# Tuning a minibinder against a LuxR family regulator

The target is a bacterial regulatory protein of the LuxR family.

Target sequence: MLTDQQAAILPEYGNKRTTPISNAYSVLTKRSIFSKRETEILFWMAEGLTSKEIALKLYVSEHTIINHRKNMQEKSGVPNAVALVSYAIRNGFI

Starting binder: MTIEELIAEVERLGARTRDPEHRMLAGKYVRLARRARARYAASGSEDDEDAVRYEEQQLRDMAALLQ

This is the structural model for those sequences.
Amino acid sequence: MLTDQQAAILPEYGNKRTTPISNAYSVLTKRSIFSKRETEILFWMAEGLTSKEIALKLYVSEHTIINHRKNMQEKSGVPNAVALVSYAIRNGFI
Amino acid sequence: MTIEELIAEVERLGARTRDPEHRMLAGKYVRLARRARARYAASGSEDDEDAVRYEEQQLRDMAALLQ
């Protein structure tokens, strides 16, 4: 279920705990539902970078970033990138 | 809505929200939209116009989140 997944920055970076059951497990275990790569992308999204800009920064295609964003939105149950960033901040994933 | 109208709407909604994280995000998206608008106003380039269109959508999504 929850795997050892690090916040983008540090393993000891705490997660918050007052959330739905899947989020509560993330907070209690200090795990994220997002991979290291996904968390890195989330960080740059929160800084306001477009998928094209993130792709340039990470040396991948824009298509790769768009697919990661879509997968993260599906995984989180949110409808768009703004909601994804808000979800990630609220749950301590970034 | 124009980008100016979207900026005003997100500022209004952001000022009224009781959610500090949403208020912070609203402020960020407004700043990014203003920057894109200014860049396009200076350059007139297609890339900067695309950036304005991108930020307009982000503002619409932010407004929806605030409501």

Nothing here is measured in a lab: both the structures and the effects of mutations are computer predictions.

## Helix 3 and the target's T50 and V82

The first step, Y54W + D61K, lowers predicted affinity. On the starting binder's helix 3, Y54 rests against the target's T50, and D61 against its N80 and V82. Tryptophan enlarges one side chain and lysine reverses the charge of the other. Either could spoil the fit, but the variant has no reliable bound structure to inspect.

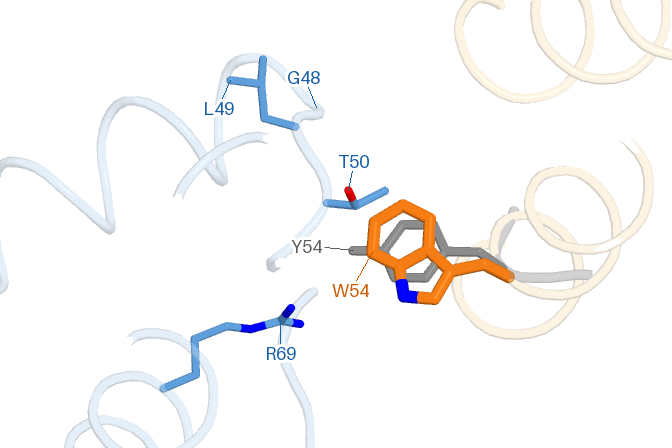
Y54W overlaid on the earlier pose, with the old side chain gray, the new one orange, and target residues G48, L49, T50 and R69 blue. In every panel, a dashed line is a polar contact in that particular model; some don't hold up in repeat predictions, and the text doesn't count them.

Next, Y54H + L65T is predicted to bind more weakly than the start. Histidine offers the target's T50 a smaller, more polar ring, while threonine shortens a helix 3 leucine that only grazes the target's V82 and S86. Lost hydrophobic surface is a plausible cause, though the binder's placement becomes uncertain and neither mutation is tested alone.

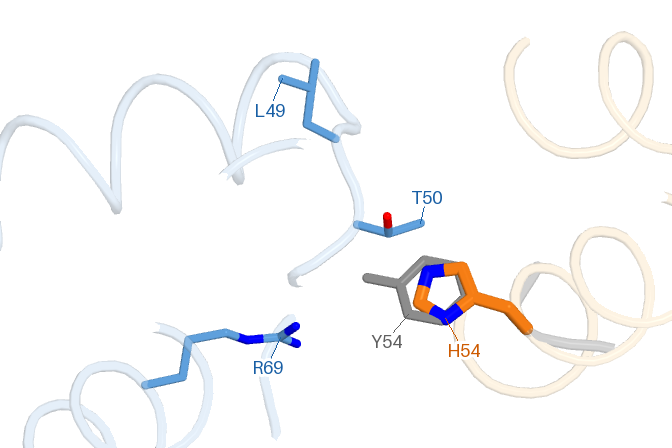
Y54H on the earlier pose, beside target residues L49, T50 and R69.

## Helix 2 and the backbone at the target's A46

With K28Y + Y29F, the modelled interaction gets weaker. On the binder's helix 2, K28 hydrogen-bonds to the backbone of the target's A46, and Y29 leans on the target's V82. The mutations remove the lysine's amine and the hydroxyl at position 29, and no dependable complex emerges.

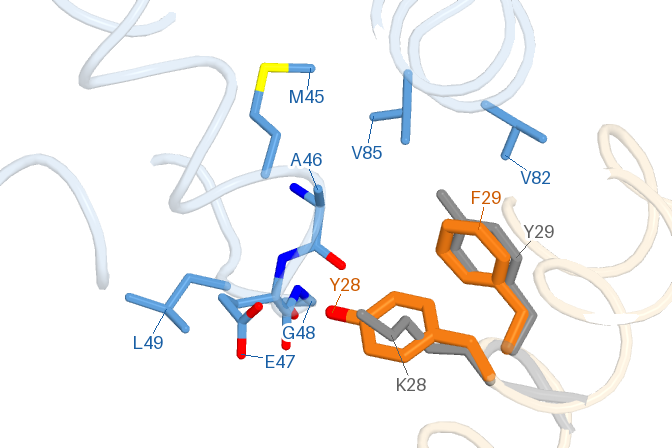
K28Y + Y29F on the earlier pose, with target residues M45 through L49, V82 and V85.

K28Y alone also lowers predicted affinity, so it needs no help from Y29F to do harm. The new contacts are uncertain, but a flexible lysine can probably reach a backbone carbonyl more easily than a rigid ring can.

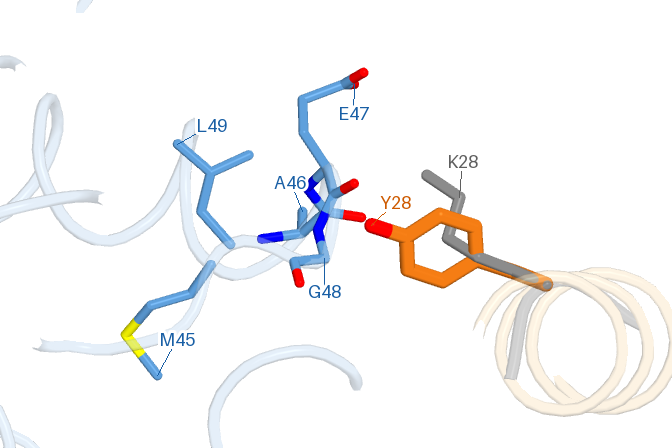
K28Y on the earlier pose, near target residues M45 through L49.

K28W is predicted to diminish binding as well, and the start remains the running best. Tryptophan can donate a hydrogen bond, yet this variant finds no convincing placement against the target. Both aromatic replacements are bulky and uncharged, which may suit a spot beside the target's acidic E47 poorly.

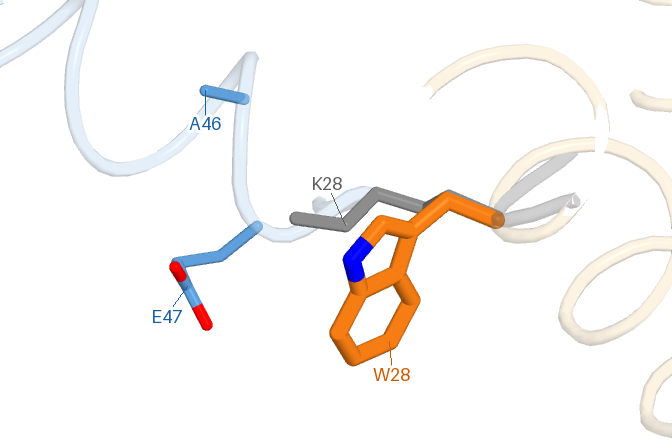
K28W on the earlier pose, next to target residues A46 and E47.

## Helix 3 and the target's G48 and S86

E55Y + L65H makes the modelled interaction much stronger and becomes the running best. Where the binder's E55 only brushes the target's G48, Y55 hydrogen-bonds to that residue's backbone and lies against the target's T50. Tyrosine seems well suited to this loop: glycine leaves the backbone accessible to a hydroxyl, and threonine offers a surface for the ring.

Farther along helix 3, H65 replaces the leucine's glancing touch with packing against the target's V82, A83 and S86, plus a hydrogen bond to S86. Both mutations add contacts, so this step alone cannot divide the credit.

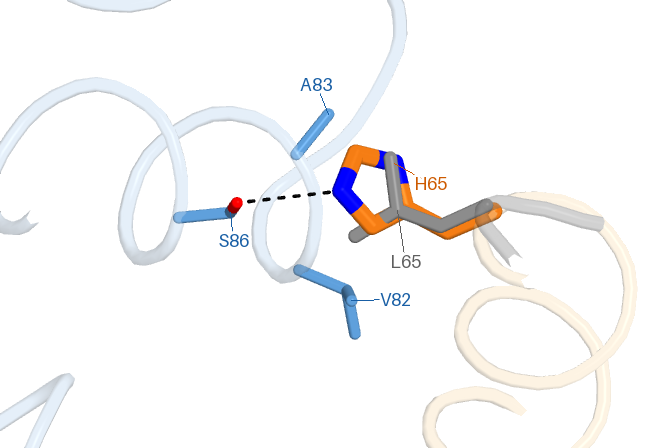
L65H with target residues V82, A83 and S86.

## Across the face of helices 2 and 3

On this new background, K28Y is predicted to bind far more weakly. The lysine it replaces still bonds to the backbone of the target's A46, and without it the complex cannot be modelled with confidence. The changes on helix 3 apparently do not compensate.

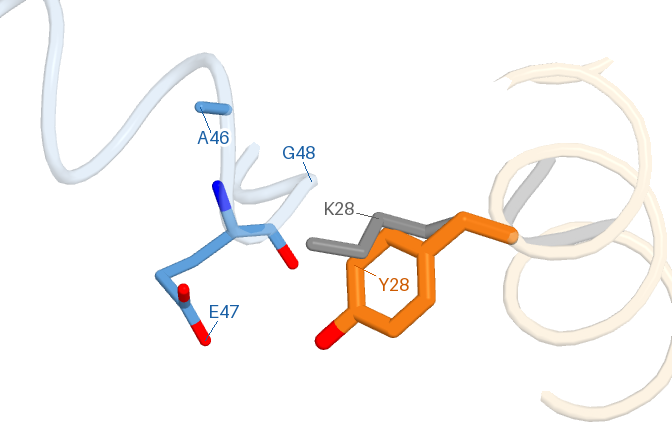
K28Y on the running best's pose, with target residues A46, E47 and G48.

Predicted affinity is much lower with E21D + L25M, both on helix 2. In the running best, E21 touches the target's I89 and L25 sits against its S86. Aspartate shortens the reach of the first, and methionine trades a compact, branched side chain for a more flexible one. Either might loosen the packing, but the variant's own contacts are unresolved.

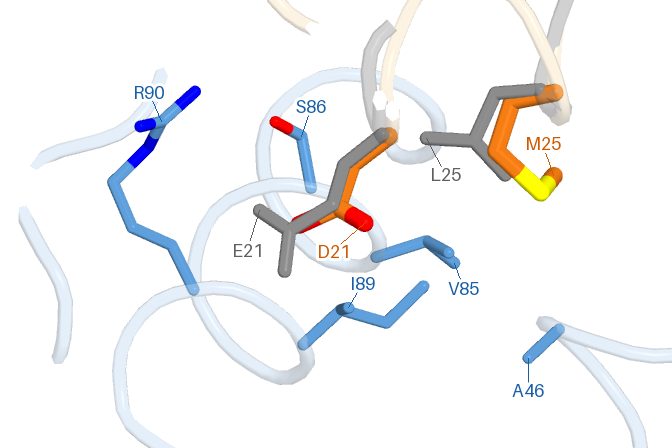
E21D + L25M on the earlier pose, among target residues A46, V85, S86, I89 and R90.

E21R + Q58K sharply weakens the modelled interaction and leaves the binding position in doubt. Beforehand, E21 meets the target's I89, and Q58 on helix 3 meets its V82. Arginine may be repelled by the target's nearby R90, and lysine may pay a price for burying its charge against valine.

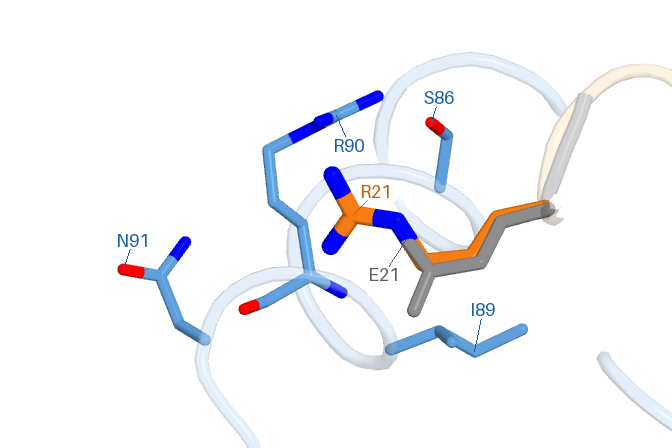
E21R on the earlier pose, with target residues S86, I89, R90 and N91.

The pair Y29F + D47Y is predicted to diminish binding greatly. The binder's D47, on helix 3, forms a salt bridge with the target's K52, which a neutral tyrosine cannot keep. Phenylalanine preserves the ring that Y29 sets against the target's V82 but drops its hydroxyl. The lost charge pair is a tempting explanation, though there is no trustworthy structure or single mutant to confirm it.

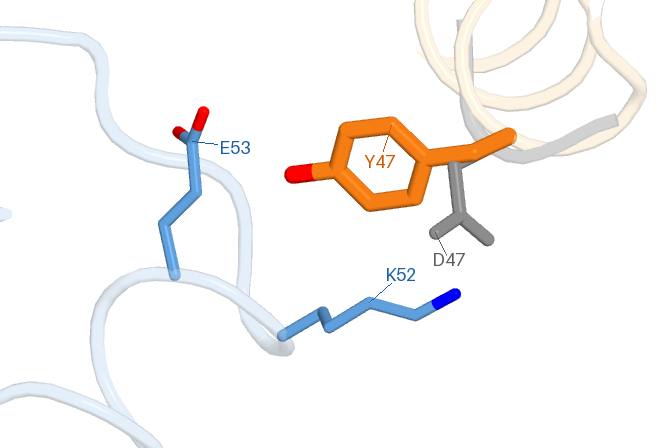
D47Y on the earlier pose, beside target residues K52 and E53.

L32D + D61E gives far lower predicted affinity, so the running best still carries just E55Y + L65H. On helix 2, L32 covers the target's G48, where a charged aspartate would probably be costly to shield from water. Glutamate keeps the charge of D61 but may crowd the target's N80 and V82. The predicted complex is too uncertain to distinguish these possibilities.

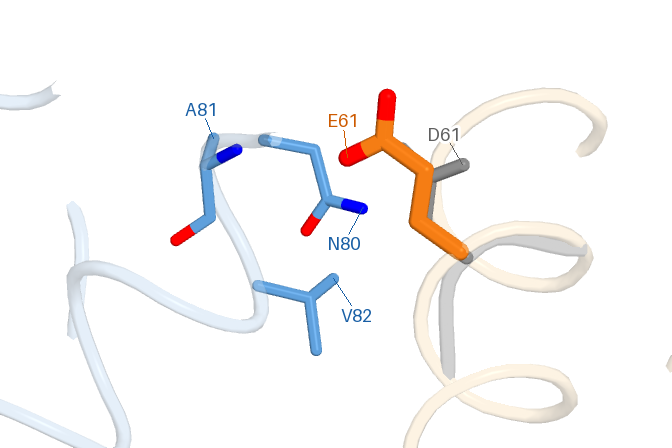
D61E on the earlier pose, with target residues N80, A81 and V82.

## Binder positions 65 and 28

H65L is predicted to boost binding and becomes the running best. Restoring leucine gives up the histidine's packing and hydrogen bond, leaving only light contact with the target's V82 and S86, so the contacts do not explain the gain. The design now differs from the start by E55Y alone, which identifies that mutation as the source of the earlier improvement.

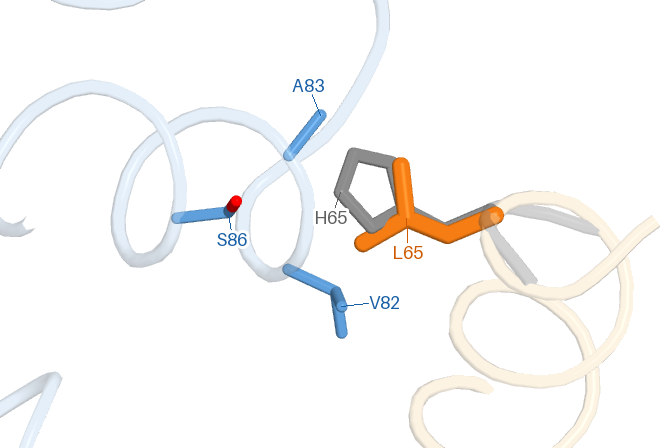
H65L beside target residues V82, A83 and S86.

With leucine back in place, K28Y makes the modelled interaction much weaker. This time the new contacts are visible: Y28 rests on the target's A46 and hydrogen-bonds to the backbone of its A46, E47 and G48, whereas lysine bonds to the A46 backbone. These added bonds do not account for the loss. Lysine's charge or flexibility may matter more, a reading that fits every aromatic replacement tried here.

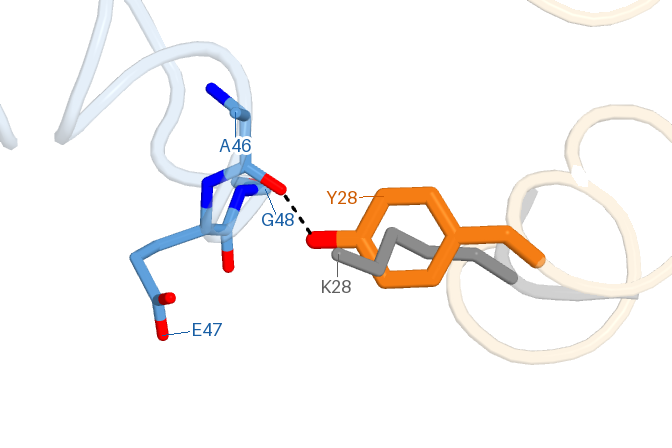
K28Y with target residues A46, E47 and G48.

## Helix 2 and the target's I89

M24L leaves predicted affinity about the same and is not carried forward. The binder's M24 only skims the target's I89, and leucine makes no lasting contact. The position appears peripheral enough to accept either hydrophobic side chain.

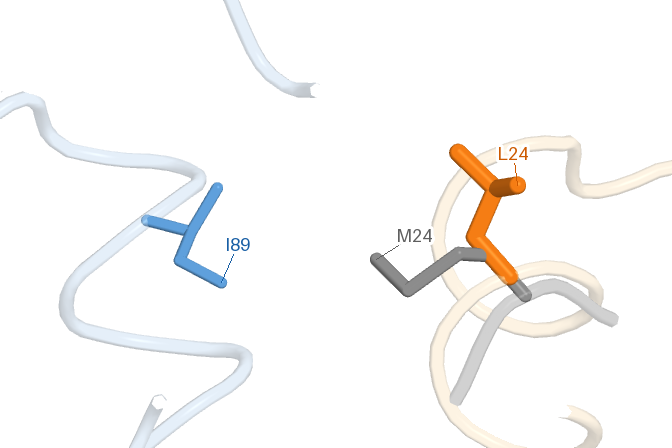
M24L near target residue I89.

The variant E21D + A36D is predicted to bind more tightly and takes over as the running best. Going into this step, E21 lies against the target's I89 and R90, hydrogen-bonds to its S86 and forms a salt bridge with R90. The shorter D21 keeps only the I89 contact, while the binder's L25 gains packing against the target's V85 and I89. Position 36, also on helix 2, has no stable target contact before or after.

A shorter residue 21 may let L25 settle closer, although an indirect effect of A36D cannot be excluded. Since E21D is tolerated here, L25M looks the likelier problem in the earlier pair, though the backgrounds differ.

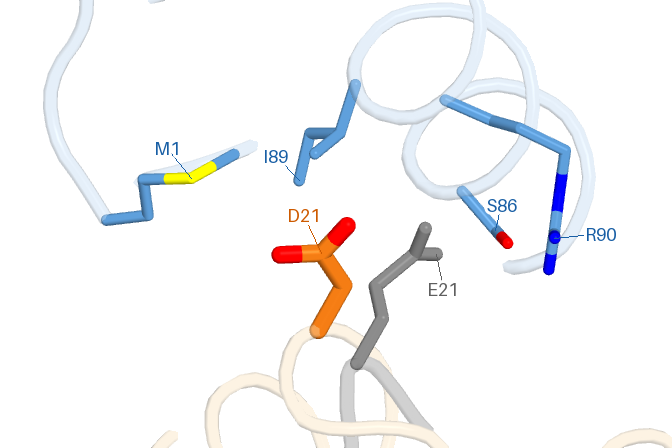
E21D with target residues M1, S86, I89 and R90.

With L25Q + D47E, predicted affinity is far lower, and neither mutation is kept. Glutamine puts a polar amide where L25 nestles among the target's V85, S86 and I89, a largely hydrophobic patch. Glutamate retains the charge of the binder's D47, but its extra length could disturb the salt bridge to the target's K52. No reliable complex is predicted, and either mutation could be responsible.

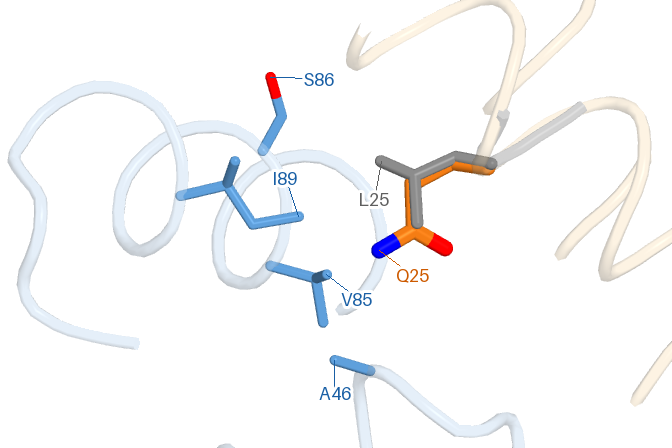
L25Q on the earlier pose, among target residues A46, V85, S86 and I89.

## The whole interface

The best design overall carries E21D + A36D + E55Y. Its interface is confidently modelled, and it is predicted to bind far more tightly than the start.

Final binder: MTIEELIAEVERLGARTRDPDHRMLAGKYVRLARRDRARYAASGSEDDEDAVRYYEQQLRDMAALLQ

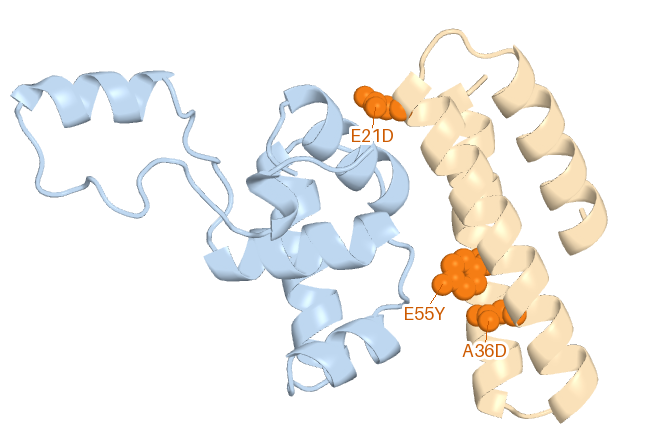
The final complex, with the target pale blue, the binder pale orange, and the side chains changed by E21D + A36D + E55Y as orange spheres.

## What this target wants from a binder

At the target's G48 to T50 loop, the predictions favor tyrosines that combine packing with backbone hydrogen bonds. The binder's Y55 has the clearest support. Its neighbor Y54 bonds to the target's L49 backbone and to R69, while the binder's L32 covers the loop's glycine.

Along the target helix running through V82 and I89, they favor close packing. The binder's Y29, Q58, D61 and M62 surround the target's V82, a hydrophobic L25 meets its V85 and I89 with a short D21 alongside, and H22 hydrogen-bonds to its S86.

The favored design also matches charges, pairing binder D19 with target R90, binder D47 with target K52, and binder K28 with target E47. That lysine reaches the target's A46 backbone too.

The predictions argue most firmly against aromatic residues at binder position 28. More tentatively, because the mutations come in pairs, they discourage polar residues at 25 and 32, positive charges at 21, 58 and 61, and replacing D47 or Y54. At position 65 they prefer leucine to histidine, even though histidine touches more of the target.